# Shaping a minibinder against a GRAM domain

The surface covered by this binder lies on a GRAM domain-containing protein from Eubacteriales. It spans several beta strands and neighbouring loops, mixing hydrophobic side chains with polar and charged ones. The binder is a helical protein of 76 residues.

Target sequence: MSILALEEHECTVYETKGDWWADSILGKQQLPGIFEVTNKRFAFRGKTLLGTAKENGLEFDLSDLASVEKCNIGNGIVKIIPTGLRLTMRDGGQYVVSILKRDKLLEILENAIR

Starting binder: DQKLLQIYLFFKQLLMLVFNENDSDEDLYDDIMDEVEDALDESPEALFRKIDKYPDKFGEDFRPQFIKVVKYILFN

The predicted pose of the binder on its target:
Amino acid sequence: MSILALEEHECTVYETKGDWWADSILGKQQLPGIFEVTNKRFAFRGKTLLGTAKENGLEFDLSDLASVEKCNIGNGIVKIIPTGLRLTMRDGGQYVVSILKRDKLLEILENAIR
Amino acid sequence: DQKLLQIYLFFKQLLMLVFNENDSDEDLYDDIMDEVEDALDESPEALFRKIDKYPDKFGEDFRPQFIKVVKYILFN
């Protein structure tokens, strides 16, 4: 079931589990959840570890996405693992995510930017 | 508590790397992570049991890297 209320002529292209690495006053926080990409939007809905679902969300139009690139996950003290994607918005904002099939999501998003 | 969460989150990233490199079944990844999430309250030993339960997925290289990071987190 889609995590979005789909608009007319909007369909889901890809849906997968993963993490949004959100910035907070306590530093980067790994928020597990579900990603969905449609022909129009990118979205994330988070869930809470060891508890009830938690409302942590991200949503933007794909037309606002400027670039996507591979990146490492973690900090400089723990071994950094190359499982992330960095999404740069046209206004300069950035989101870092990690998903199981990183190359598939990268291809989907790159095609959407073109 | 905080250290256990760090260990769990690192395990998740290593599992993603392993499953991505081996073109592995996403359903199996989900099953392993669901079991780990249910067992997180117990101890880091639950994670080692999962590694040992699936030797075909977690080859000889995964376990040593995981142990190295667990030691780092526990002692720093």
């Amino acid at each position: 079931m889609s995590i979005l209320a789909l608009e007319e002529h909007e369909c889901t292209v890809y849906e997968t589990k993963g993490d949004w690495w959100a910035d907070s006053i306590l530093g980067k926080q790994q928020l597990p959840g579900i990603f969905e990409v449609t022909n129009k939007r990118f979205a994330f809905r988070g869930k809470t570890l060891l508890g009830t679902a938690k409302e942590n969300g991200l949503e933007f139009d794909l037309s606002d996405l400027a670039s996507v690139e591979k990146c490492n996950i973690g900090n400089g003290i723990v071994k950094i693992i190359p499982t992330g994607l960095r999404l740069t918005m046209r206004d300069g904002g950035q989101y870092v995510v990690s998903i199981l099939k990183r190359d598939k999501l990268l291809e989907i998003l790159e095609n959407a930017i073109r | 508590d905080q250290k256990l969460l760090q260990i769990y989150l690192f395990f998740k990233q290593l599992l993603m790397l392993v499953f991505n490199e081996n073109d592995s079944d996403e359903d199996l990844y989900d099953d392993i992570m669901d079991e780990v999430e249910d067992a997180l309250d117990e101890s880091p030993e639950a994670l080692f049991r999962k590694i040992d339960k699936y030797p075909d997925k977690f080859g000889e290289d995964f376990r040593p890297q995981f142990i190295k990071v667990v030691k780092y987190i526990l002692f720093n």

Every structure and every change in binding described here is computed, not measured. Each trial mutates the working design, the best so far, and is compared with it. Mutated residues always belong to the binder, and the partners they touch belong to the target.

## Trial 1: Phe19 to Trp, Tyr29 to Arg

The starting design has no reliable pose, so neither Phe19 in helix 1 nor Tyr29 in helix 2 has known partners. Enlarging the first and charging the second is predicted to be deleterious. The pose stays uncertain, leaving no contacts to explain why.

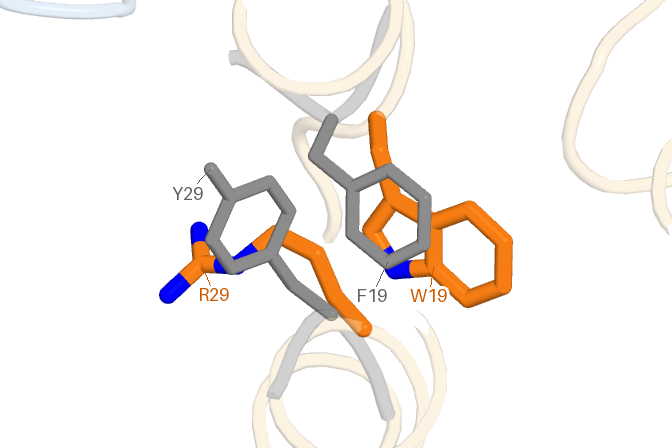
Phe19 to Trp and Tyr29 to Arg, with the old binder overlaid on the new pose: old side chains are gray and new ones orange, and target residues, blue elsewhere, are too distant to draw. Throughout, dashed lines are the polar contacts of just the one model drawn; some don't hold up in repeat predictions, and the text doesn't count them.

## Trial 2: Tyr8 to Asp, Phe19 to Ser

Two aromatic residues in helix 1, neither with assignable contacts, become small and polar. Computed binding goes down. Again no dependable pose emerges, and the starting sequence remains the working design.

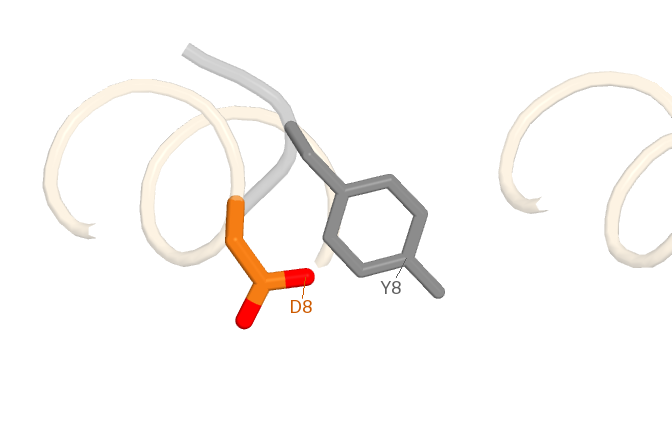
Tyr8 to Asp, with the old binder overlaid on the new pose and no target residue close enough to draw.

## Trial 3: Gln13 to Asn, Met16 to Tyr

Gln13 and Met16 sit a turn apart in helix 1, still without defined partners. The mutant is predicted to bind better and becomes the working design.

A pose now appears. Asn13 hydrogen bonds to target Gln30 and packs against Val78 and Ile81, while Tyr16 hydrogen bonds to target Asp19 and contacts Ile81, Thr83 and Leu100. Both combine packing with a directional bond, which may help fix the helix in place.

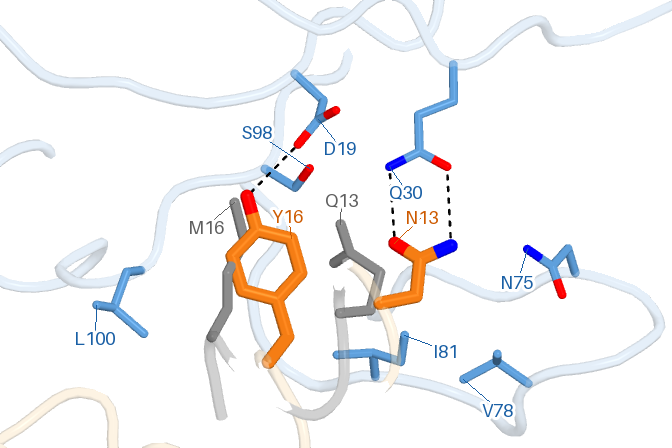
Gln13 to Asn and Met16 to Tyr, with target residues including Asp19, Gln30, Val78, Ile81 and Leu100.

## Trial 4: Phe10 to Thr, Glu21 to Ala

In helix 1, Phe10 has no stable partner, while Glu21 forms a salt bridge with target Arg102 but lies near the like-charged Asp103. The pair is expected to enhance affinity and is carried forward.

Thr10 packs against target Ile77, and Ala21 has no lasting contact. Binder Leu14 and Tyr72 also reach Val78 and Ile77, respectively. Better packing and relief from repulsion may outweigh the salt bridges lost at binder positions 21 and 26.

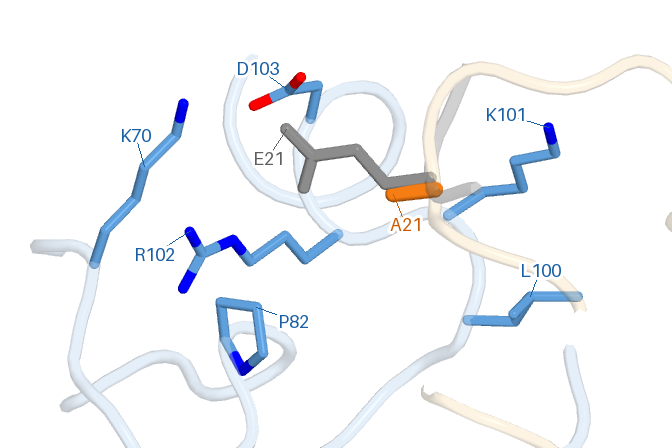
Glu21 to Ala, with target residues including Lys101, Arg102 and Asp103.

## Trial 5: Phe19 to Leu, Asp41 to Ile

Phe19 rests on target Leu100, and Asp41 in helix 2 grazes Leu50. This variant ranks worse and is dropped. Leu19 only brushes Leu100, and Ile41 gains no real hold on Leu50, so thinner packing is a plausible cause.

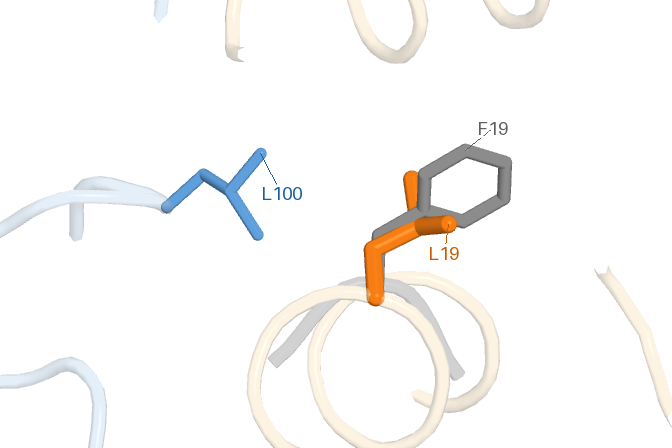
Phe19 to Leu beside target Leu100.

## Trial 6: Leu9 to Phe, Asn20 to Val, Val69 to Lys

In helix 1, Leu9 packs against target Gln30 and Pro32, and Asn20 skims Leu100. Val69 in helix 4 contacts Ile77. Computed binding goes up sharply, and all three mutations enter the working design.

Phe9 offers the same partners a broad ring, while Val20 lightly touches Pro82, Thr83 and Leu100. Lys69 packs against Ile77 and Val78 and hydrogen bonds to the Ile77 backbone, using both its hydrocarbon stem and its polar tip. Binder Asp41 also gains a hydrogen bond to the Leu50 backbone. The credit cannot be divided among the mutations.

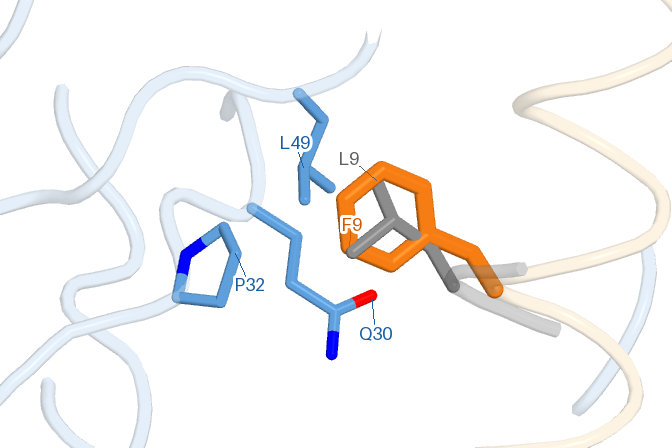
Leu9 to Phe with target Gln30, Pro32 and Leu49.

## Trial 7: Phe9 to Ser, Asp25 to Phe

Phe9 covers target Gln30 and Pro32, while Asp25, in a binder loop, just reaches Leu100. The variant is predicted to bind much worse and is discarded. Ser9 hardly meets Gln30, Phe25 finds no stable partner, and binder Leu5 and Tyr8 lose Leu49. Serine is probably too small to support this part of the interface.

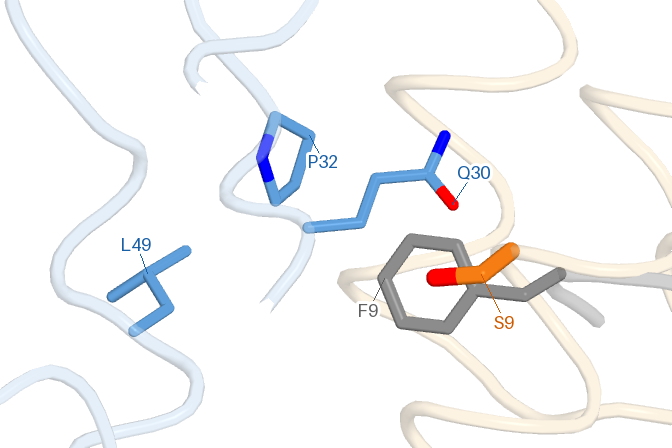
Phe9 to Ser with target Gln30, Pro32 and Leu49.

## Trial 8: Gln6 to Tyr, Phe9 to Met

Gln6 in helix 1 brushes target Ile77, and Phe9 lies on Gln30 and Pro32. These mutations are expected to reduce affinity and are not kept. Tyr6 makes no persistent contact. Met9 retains both partners, but a flexible chain may fit them less well than a flat ring.

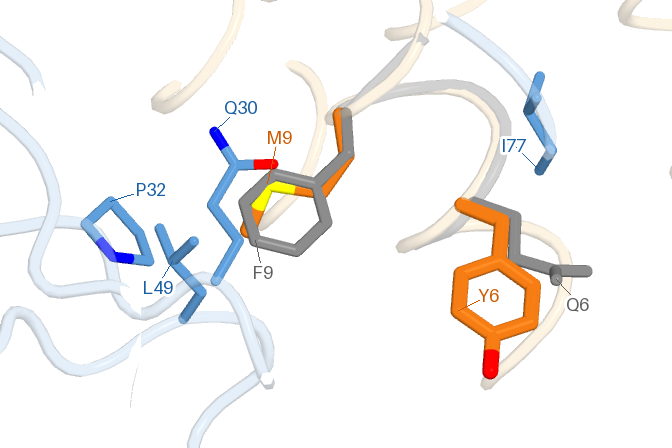
Gln6 to Tyr and Phe9 to Met with target Gln30, Pro32, Leu49 and Ile77.

## Trial 9: Phe9 to His, Asp34 to Glu, Asp41 to Gln

Phe9 contacts target Gln30 and Pro32. In helix 2, Asp34 forms a salt bridge with Lys17, and Asp41 bonds to the Leu50 backbone. The combination is predicted to be strongly deleterious and is rejected.

His9 keeps its partners with a more polar ring, Glu34 loses the salt bridge, and Gln41 trades the hydrogen bond for packing. Preserving a charge, as at position 34, need not preserve an interaction that depends on geometry.

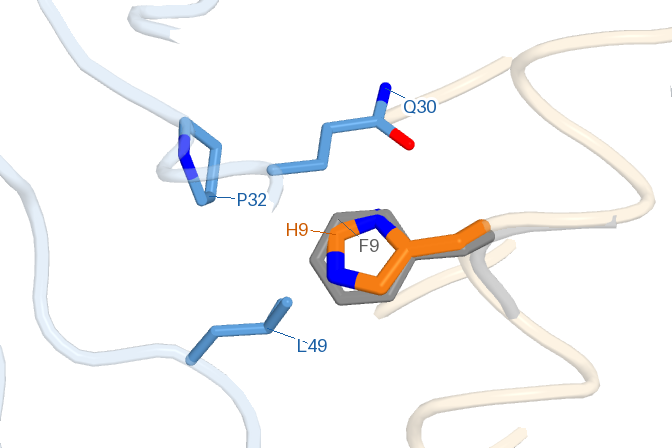
Phe9 to His with target Gln30, Pro32 and Leu49.

## Trial 10: Asp41 to Gly, Ile73 to Glu

Asp41 bonds to the backbone of target Leu50, and Ile73 in helix 4 packs against Ile77. Computed binding goes down steeply, so the working design stands. Gly41 scarcely touches Leu50 and may loosen its helix. Glu73 still meets Ile77, but places a charge against a hydrophobic partner, which is probably costly.

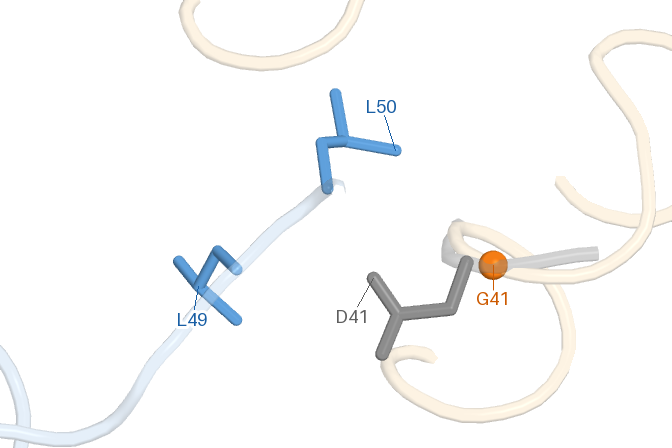
Asp41 to Gly with target Leu49 and Leu50.

## Trial 11: Leu14 to Trp, Asp23 to Gln

Leu14 in helix 1 packs against target Val78, and Asp23 in the following loop forms a salt bridge with Lys101. The mutant ranks far worse and is set aside. Trp14 only grazes Val78, Gln23 loses Lys101, and binder Leu17 and Phe19 lose their packing. The bulky indole may displace the helix.

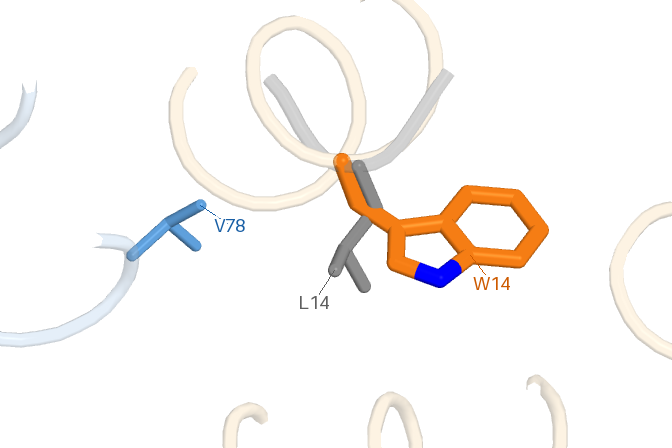
Leu14 to Trp beside target Val78.

## Trial 12: Asn13 to Leu, Asp25 to Phe, Glu37 to Gln

Asn13 bonds to target Gln30 and contacts Val78 and Ile81, while Asp25 skims Leu100. Glu37 in helix 2 packs against Lys47 and Leu49 and forms a salt bridge with Lys47. The changes are expected to reduce affinity greatly and are dropped.

Leu13 adds packing with target Trp21 but cannot bond to Gln30. Gln37 bonds to the Thr48 backbone instead of pairing with Lys47, and Phe25 has no stable partner. The extra hydrophobic contact apparently fails to repay the polar losses.

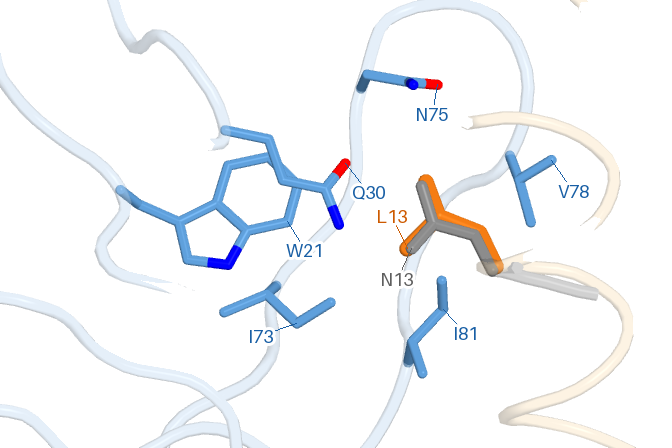
Asn13 to Leu, with target residues including Trp21, Gln30, Val78 and Ile81.

## Trial 13: Leu14 to Ala, Glu26 to Phe, Ile73 to Val

Leu14 and Ile73 contact target Val78 and Ile77, respectively. Glu26 in helix 2 hydrogen bonds to Thr16 and lies against Leu100 and Lys101. This variant is predicted to bind far worse and is not retained.

Phe26 keeps the packing without the bond. Ala14 and Val73 both lose their partners, and binder Lys69 loses its backbone bond to Ile77. The shorter side chains likely leave this hydrophobic loop poorly covered.

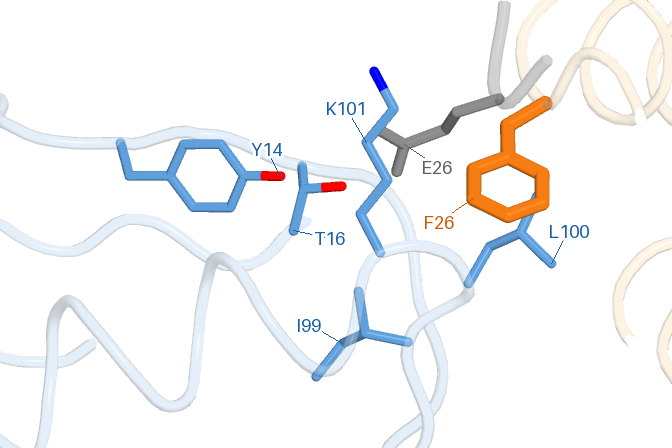
Glu26 to Phe, with target residues including Thr16, Leu100 and Lys101.

## Trial 14: Asp23 to Asn, Asp41 to Leu

Asp23 pairs with target Lys101, and Asp41 bonds to the Leu50 backbone. Removing both charges is predicted to be neutral, and the working design is unchanged. Asn23 hydrogen bonds to Lys101, and Leu41 packs against Leu50. These substitute contacts seem adequate, suggesting that neither charge is essential.

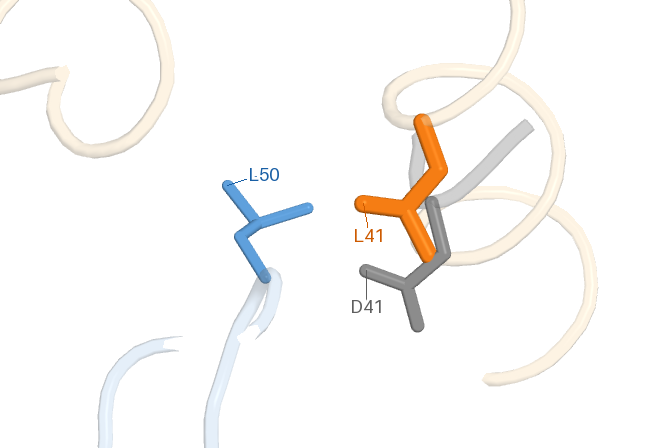
Asp41 to Leu beside target Leu50, with the old binder overlaid on the new pose.

## Trial 15: Leu17 to Met, Asp34 to Gly

Leu17 in helix 1 rests on target Ile81, while Asp34 pairs with target Lys17. Computed binding goes down markedly, and the variant is discarded. Met17 still contacts Ile81, but Gly34 loses the salt bridge, and binder Asp30 loses Lys17 too. Weakened anchoring of helix 2 is a likely contributor.

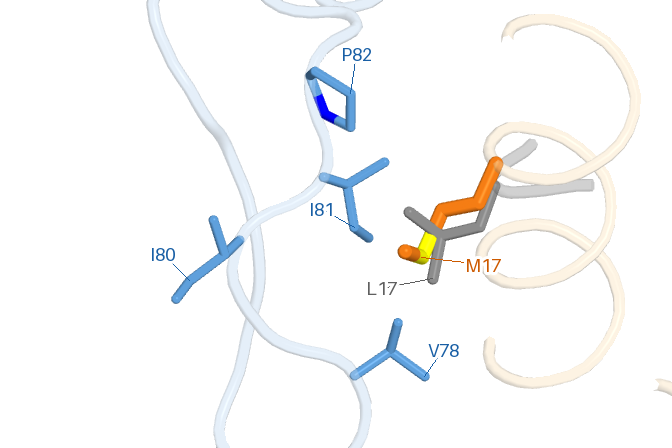
Leu17 to Met with target Val78, Ile80, Ile81 and Pro82.

## Trial 16: Leu17 to Val, Tyr29 to Phe

Leu17 packs against target Ile81, and Tyr29 against Leu100. The pair is predicted to be beneficial and joins the working design. Val17 and Phe29 keep those partners, while binder Val20 settles against Pro82 and Tyr72 regains Ile77. Slightly smaller nonpolar side chains may allow a closer fit.

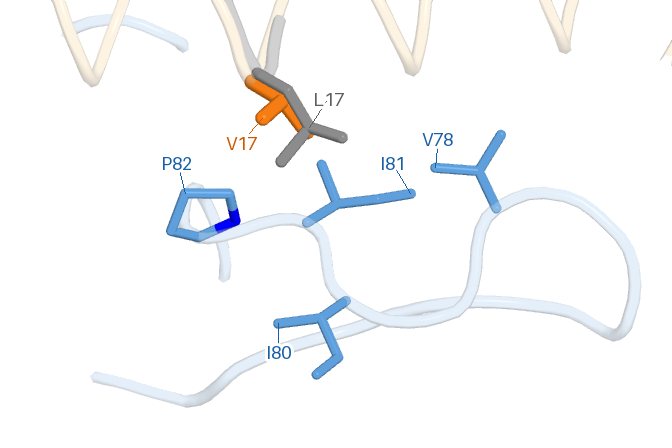
Leu17 to Val with target Val78, Ile80, Ile81 and Pro82.

## Trial 17: Glu26 to Ala, Asp30 to Gly

In helix 2, Glu26 bonds to target Thr16 and contacts Leu100 and Lys101, while Asp30 lies against Lys17. Computed binding is essentially unchanged, so the working design stays. Ala26 retains only Lys101, and Gly30 just brushes Lys17, suggesting that the lost contacts contribute little.

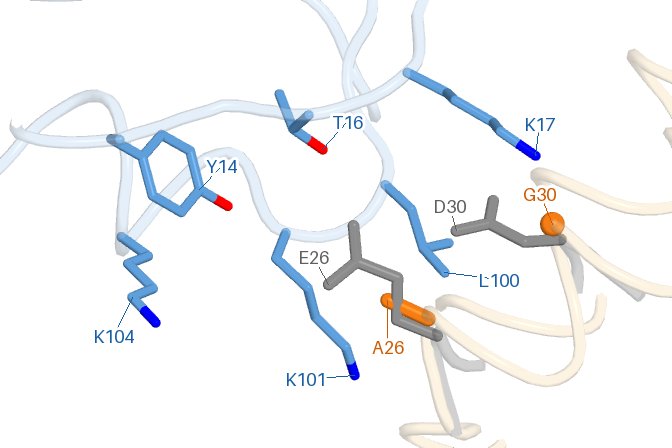
Glu26 to Ala and Asp30 to Gly, with target residues including Thr16, Lys17, Leu100 and Lys101.

## What this target wants from a binder

The best design comes from trial 16 and also carries the mutations of trials 3, 4 and 6. It has a confidently modelled interface and is predicted to bind far better than the start.

Final binder: DQKLLQIYFTFKNLLYVVFVANDSDEDLFDDIMDEVEDALDESPEALFRKIDKYPDKFGEDFRPQFIKKVKYILFN

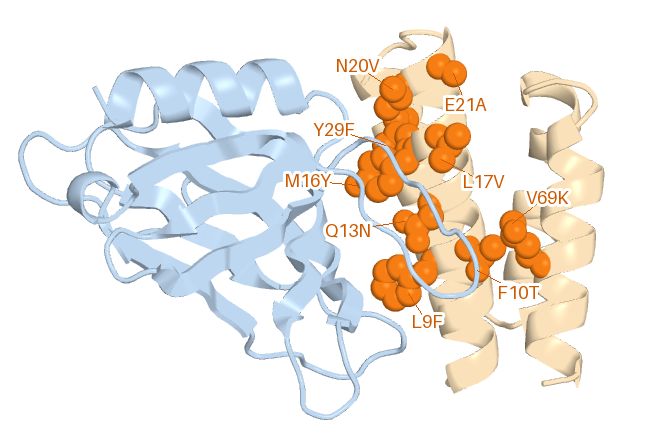
The final complex, with the target pale blue, the binder pale orange and side chains that differ from the start as orange spheres.

The predictions favor a closely fitted helix 1. Binder Phe9 presents a nonpolar ring to target Gln30 and Pro32, while Asn13 and Tyr16 combine packing with hydrogen bonds to target Gln30 and Asp19. Moderately sized side chains at binder positions 10, 14, 17 and 20 cover the target loop from Ile77 to Pro82, helped by Lys69, Tyr72 and Ile73 from helix 4. Binder Phe19 and Phe29 supply aromatic packing against Leu100.

Around this core, the predictions favor Asp34 and Glu37 opposite target Lys17 and Lys47, and a side chain at position 23 that can bond to Lys101. Binder position 41 accepts Asp or Leu, and positions 26 and 30 tolerate trimming.

They argue against replacing Phe9 or Asp34, greatly resizing Leu14, shortening or charging Ile73, and adding aromatic bulk at position 25, where it finds no partner. Since every trial changes several residues together, each single-position preference remains an inference.